The target was a VOC domain-containing protein from Actinomycetes.

Target sequence: MPPQMKLSAITLDCPDPPALAAFYQRATGLEPHPKSDAHFAALRDGDGLFLGFQRVDDYRAPRWPEQTVPQQFHLDFDVDDLDEAEAWLLDLGASRPQYQPQQDRWRVLLDPAGHPFCLVATG

Starting antibody Fv, with VH and VL each numbered sequentially: VH: QVQLVQSGAEVKKPGASVKVSCKASGYISTNAPMHWVRQAPGQGLEWMGRISILLGYTKYAPRLQDRVTMTRDTSTSTVYMELSSLRSEDTAVYYCARHLLRISRYYWGQGTTVTVSS VL: DVVMTQSPLSLPVTLGQPASISCKSSQSLTYRGRLNFLHWFQQRPGQSPRRLIYKVSNRDSGVPDRFSGSGSGTDFTLKISRVEAEDVGVYYCMQVRNSLRTFGQGTRLEIK

Every structure and binding outcome here came from prediction rather than measurement.

The way I read the prediction, the first trial, VH L101R, was a loss for binding. This CDR-H3 leucine had rested against target D78, V79 and D80. Arginine might seem suited to those acidic neighbours, but the variant could not be placed reliably.

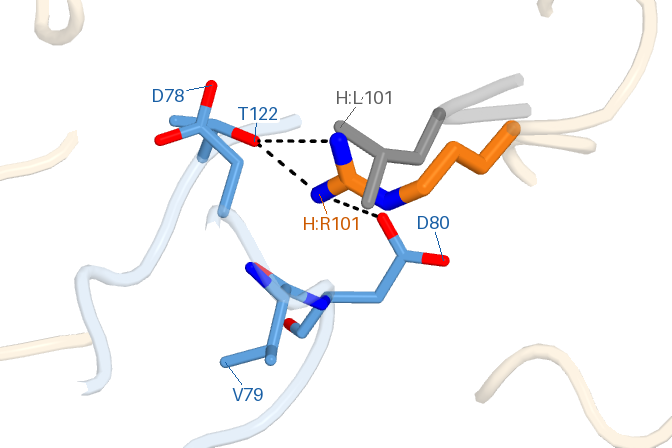
VH L101R beside target D78, V79 and D80, with the old side chain gray, the new one orange and target residues blue. Throughout, dashed lines are the polar contacts of just the one model drawn; some don't hold up in repeat predictions, and the text doesn't count them.

Applied to this binder, VL S99K was predicted to be detrimental. The CDR-L3 serine had only grazed target D104, and the lysine variant gave no dependable model, so the contacts left the loss unexplained.

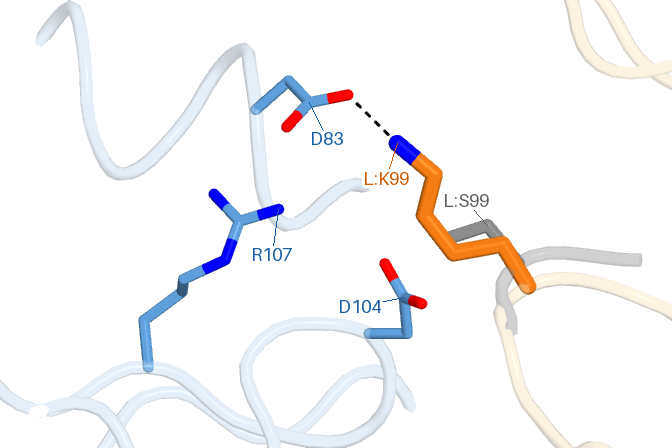
VL S99K with target D83, D104 and R107.

The computed effect of VH L101Y on binding, judged against the parent sequence (the best design so far), was a reduction. Its binding mode was uncertain, but a rigid ring may have fitted poorly where leucine had met target D78 to D80.

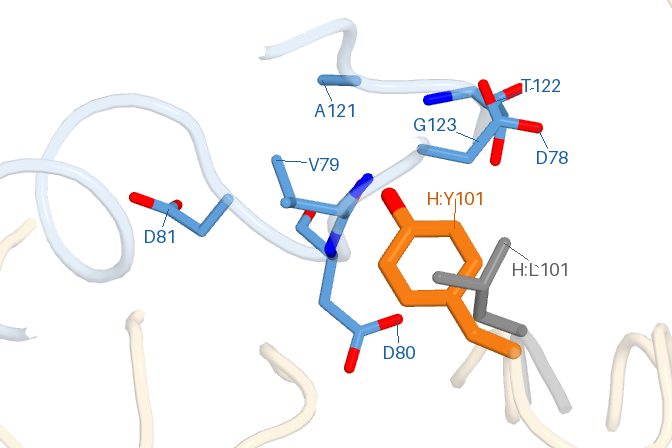
VH L101Y laid onto the earlier pose, near target D78 to D81.

As I saw the models, VH L54V + VL L35D was a gain for binding, and both replacements were carried forward. In CDR-H2, valine kept leucine's packing and backbone hydrogen bond with target E84. VL position 35, in CDR-L1, made no consistent contact before or after. The contacts did not explain the gain, and neither replacement could be credited alone.

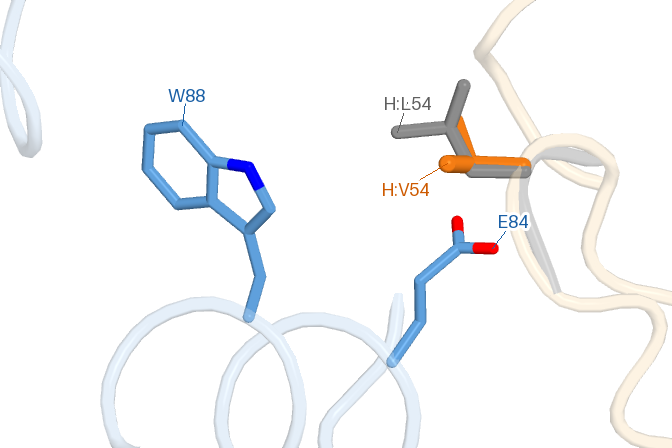
VH L54V with target E84 and W88.

In this new parent sequence, VH L101F was predicted to be severely detrimental to binding. No trustworthy pose replaced the leucine's packing on target D78 to D80. Since phenylalanine is also nonpolar, I suspected that shape mattered as well as hydrophobicity.

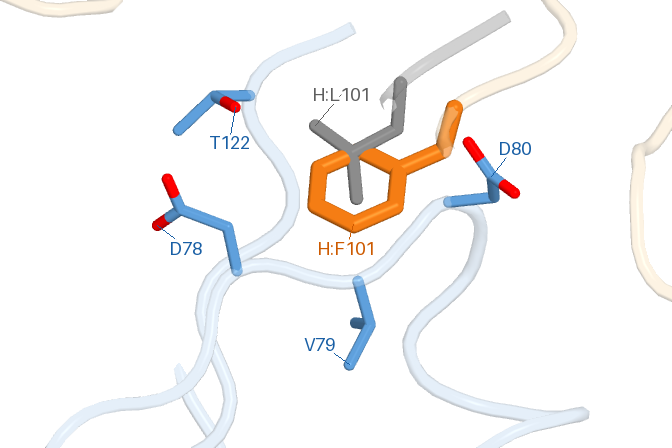
VH L101F with target D78, V79, D80 and T122.

The modelled effect of VH A32R + VH L101R was a large reduction in binding. The CDR-H1 alanine had just brushed target D80, which the leucine also contacted. Two long side chains may have crowded that spot, although the complex was too uncertain to tell.

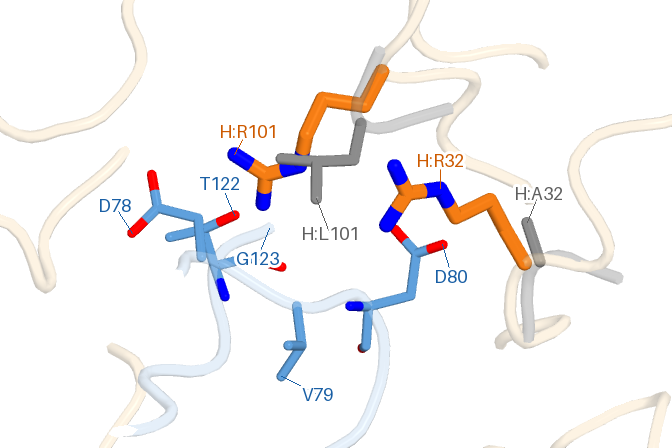
VH A32R + VH L101R laid onto the earlier pose, near target D78 to D80.

To my eye, VL Y31F + VL R34Y was a non-event for predicted binding, and it was not kept. In CDR-L1, phenylalanine preserved the packing on target W106 and V120 but lacked tyrosine's hydrogen bond to target D76. The salt bridge from VL R34 to that aspartate became a glancing contact, and VL N98 lost its backbone bond to target D104. Those polar contacts appeared dispensable in this combination.

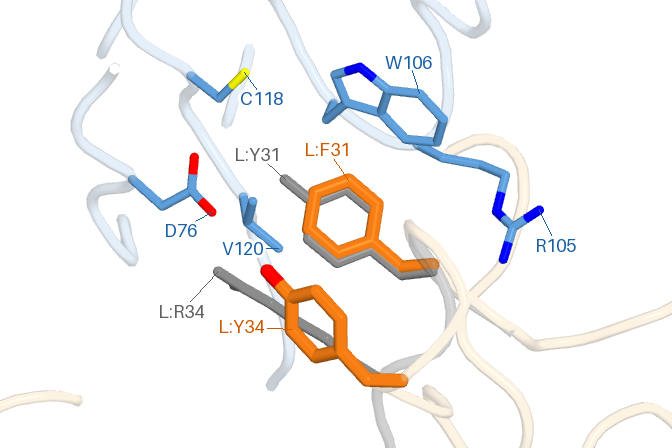
VL Y31F + VL R34Y with target D76, W106 and V120.

Applied to the same parent sequence, VH N31S was predicted to be neutral and was left behind. The CDR-H1 asparagine had skimmed target E84, whereas serine hydrogen-bonded to target D80. Other contacts formed around that aspartate, but VH V54 stopped packing on target E84 and VL N98 lost its backbone bond, so gains and losses may have cancelled.

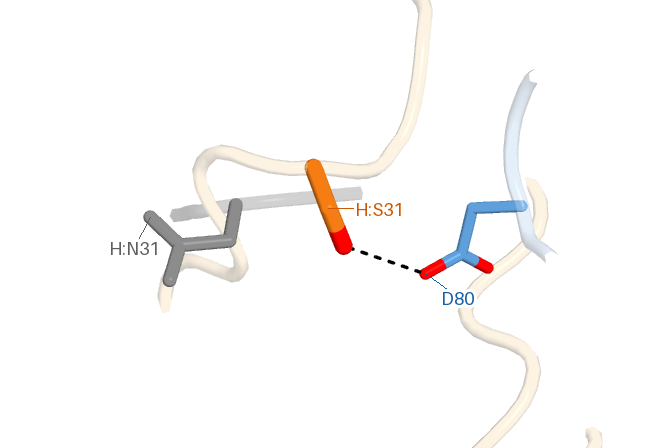
VH N31S with target D80.

Judged against the parent sequence, VL R34H + VL N98R brought a large reduction in computed binding. VL R34 had formed a salt bridge with target D76, while VL N98, in CDR-L3, had packed on target D104 and bonded to it backbone to backbone. The variant had no credible pose, and this trial could not apportion the loss.

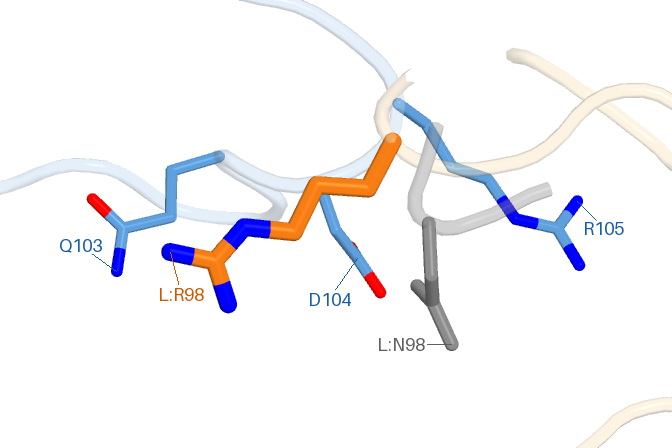
VL N98R with target Q103, D104 and R105.

By my reading, VL N98R alone was a heavy loss for predicted binding, again without a reliable structure. It was therefore damaging even with VL R34 intact. A long arginine perhaps could not be accommodated where the backbone approached target D104 so closely.

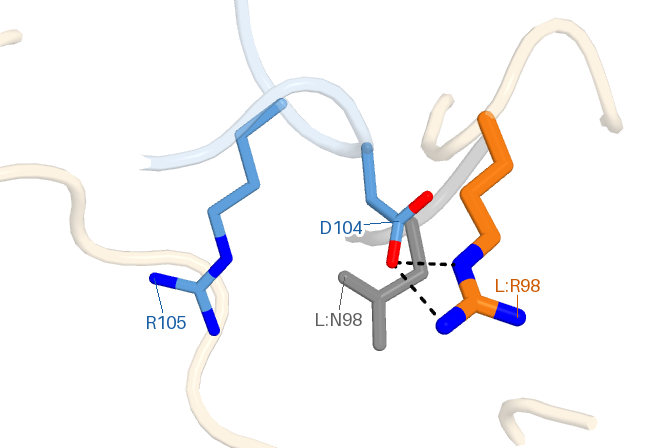
VL N98R with target D104 and R105.

Introduced into CDR-H1, VH P33S was predicted to be strongly beneficial and joined the parent sequence. Serine lay against target D80 just as proline had, but CDR-H2 rearranged its contacts. VH R50 gained packing on target D80 and D81 and traded its salt bridge with target D83 for one with E84. That glutamate lost its packing with VH S52 and its backbone bond with VH V54. I inferred that releasing proline's backbone constraint let VH settle differently on this acidic stretch.

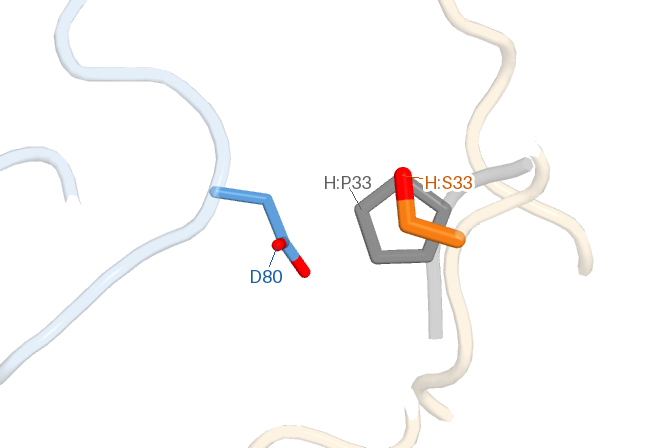
VH P33S at target D80, with the old binder laid onto the new pose.

The computed effect of VH V54R on binding was neutral, and valine stayed. Neither side chain engaged the target consistently in this background, which probably left the added charge with little to do.

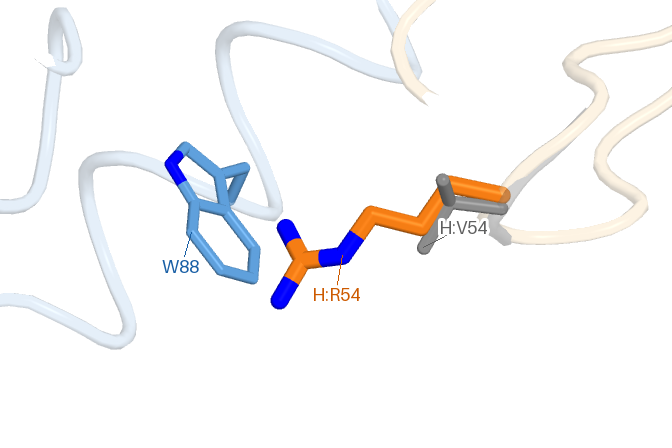
VH V54R with target W88.

The way I saw it, VL Y31F alone was a predicted gain for binding, and it was retained. By now the tyrosine only packed on target W106, with no hydrogen bond to D76. Phenylalanine kept that packing and also reached target Q102, although VL V96 lost contact with target A121. Shedding an unused hydroxyl may have helped. The earlier neutral trial differed in both its parent sequence and its accompanying replacement.

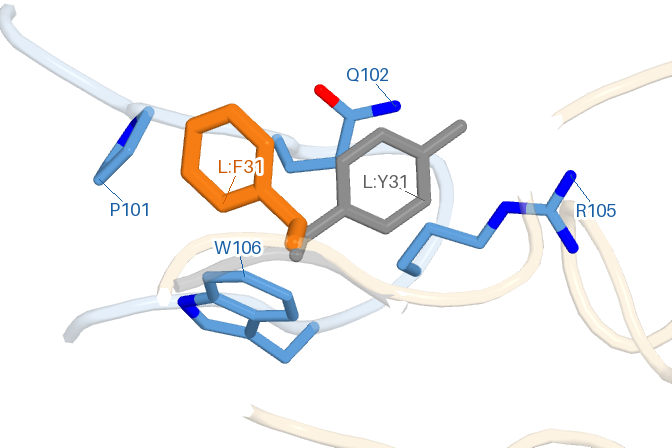
VL Y31F with target Q102, R105 and W106.

Applied to CDR-L3, VL V96P + VL R97S was predicted to be detrimental to binding. Valine's backbone hydrogen bond to target R105 gave way to proline packing on target T122. Serine hydrogen-bonded to target R105 and removed a close approach of like charges, but gave up arginine's salt bridge to target D104. VH S33 and VH R50 also lost packing on target D80, so the cost may have spread across both chains.

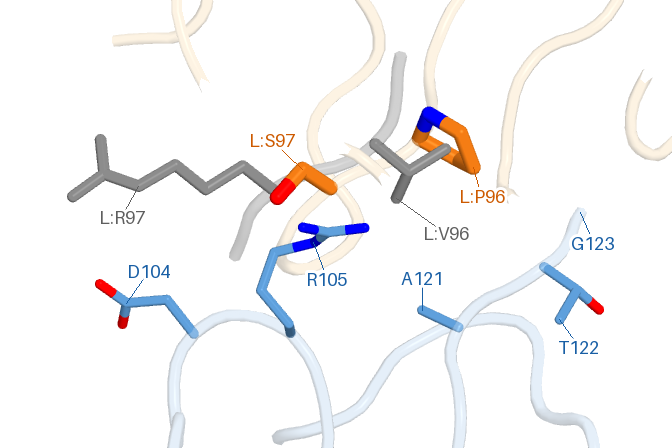
VL V96P + VL R97S with target D104, R105 and T122.

Relative to the parent sequence, the effect of VH S52R + VL F31V was a steep reduction in modelled binding. The CDR-H2 serine had hydrogen-bonded to target E84, and the phenylalanine had lain against target Q102 and W106. No convincing pose emerged. Crowding at the first site, lost aromatic surface at the second, or both could have been responsible.

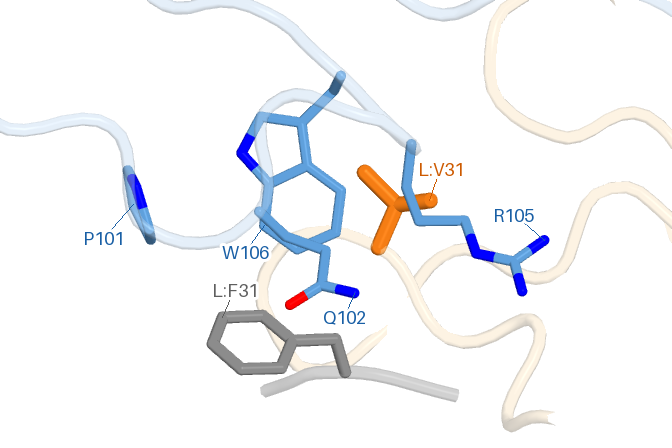
VL F31V laid onto the earlier pose, near target Q102 and W106.

I read VH Y106E + VL F31Y as a major loss for predicted binding. In CDR-H3, VH Y106 had packed on target G123 and hydrogen-bonded to its backbone, whereas glutamate found no lasting contact. The restored VL tyrosine bonded to target D76 and packed on W106 and V120, but VH H99 lost its bond to target D80. A negative charge plausibly suited this acidic surface poorly, though the pair also undid a favorable replacement.

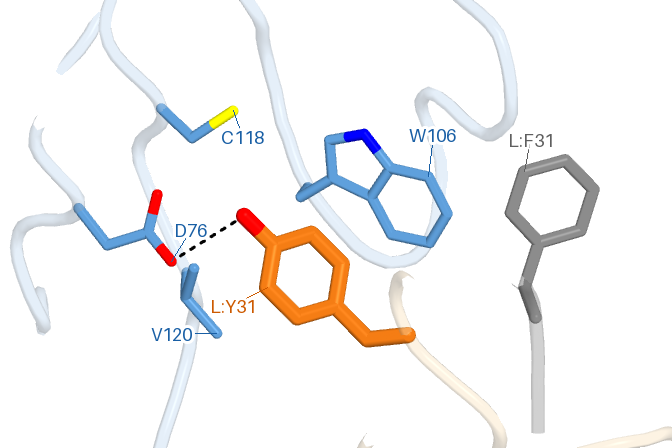
VL F31Y near target D76, W106 and V120, with the old binder laid onto the new pose.

In this binder, VL V96F was predicted to be highly detrimental. Phenylalanine packed along target A121, T122 and G123, but valine's backbone bond to target R105 disappeared. So did the hydrogen bonds from VL Q27 to target R105 and from VL R51 to target G123. The ring seemed to gain its packing by displacing more useful polar contacts.

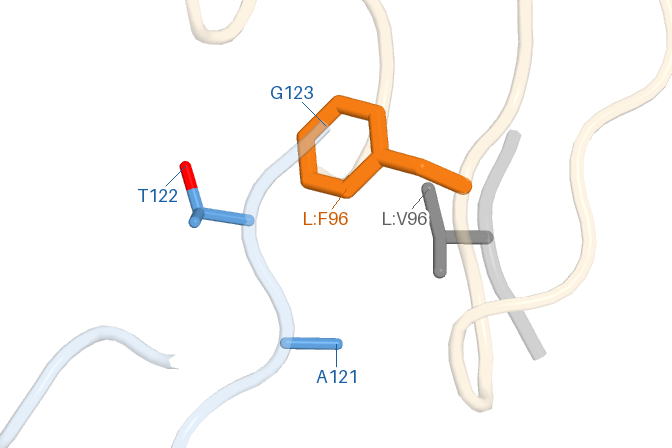
VL V96F with target A121, T122 and G123.

The best design overall carried VH P33S + VH L54V + VL Y31F + VL L35D and was predicted to bind far better than the start, with a confidently modelled interface.

Final sequence: VH: QVQLVQSGAEVKKPGASVKVSCKASGYISTNASMHWVRQAPGQGLEWMGRISIVLGYTKYAPRLQDRVTMTRDTSTSTVYMELSSLRSEDTAVYYCARHLLRISRYYWGQGTTVTVSS VL: DVVMTQSPLSLPVTLGQPASISCKSSQSLTFRGRDNFLHWFQQRPGQSPRRLIYKVSNRDSGVPDRFSGSGSGTDFTLKISRVEAEDVGVYYCMQVRNSLRTFGQGTRLEIK

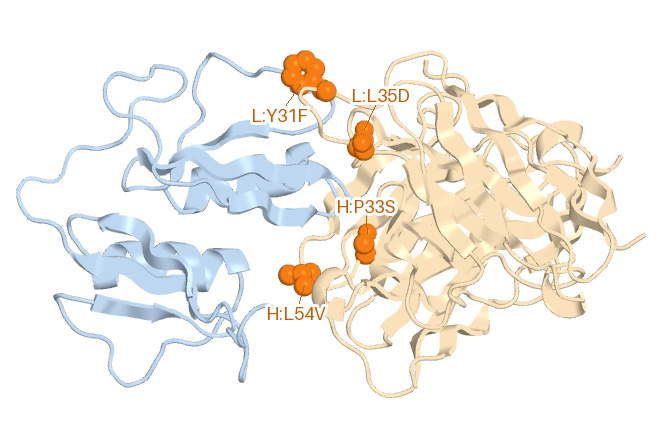
The final complex, with the target pale blue, the binder pale orange and side chains that differ from the start as orange spheres.

Taken together, the predictions favored a binder that met the target's acidic surface with well-placed basic and polar side chains. Salt bridges ran from VH R50 to target E84, VH K59 to target D81 and D83, VH R102 to target D45, VL K55 to target D78 and VL R34 to target D76, though none was tested in isolation. Along the same surface, the models preferred serine to proline at VH 33, and leucine to arginine or an aromatic ring at VH 101. They retained a small hydrogen-bonding serine at VH 52 and a tyrosine at VH 106 against target G123.

At the target's Q102 to W106 loop, the predictions favored phenylalanine at VL 31, with VL V96, R97 and N98 supplying backbone bonds and a salt bridge. They argued against bulk at VL 96 and long basic residues at VL 98 or 99. Acidic as the site was, no trial that introduced an arginine or lysine improved predicted binding.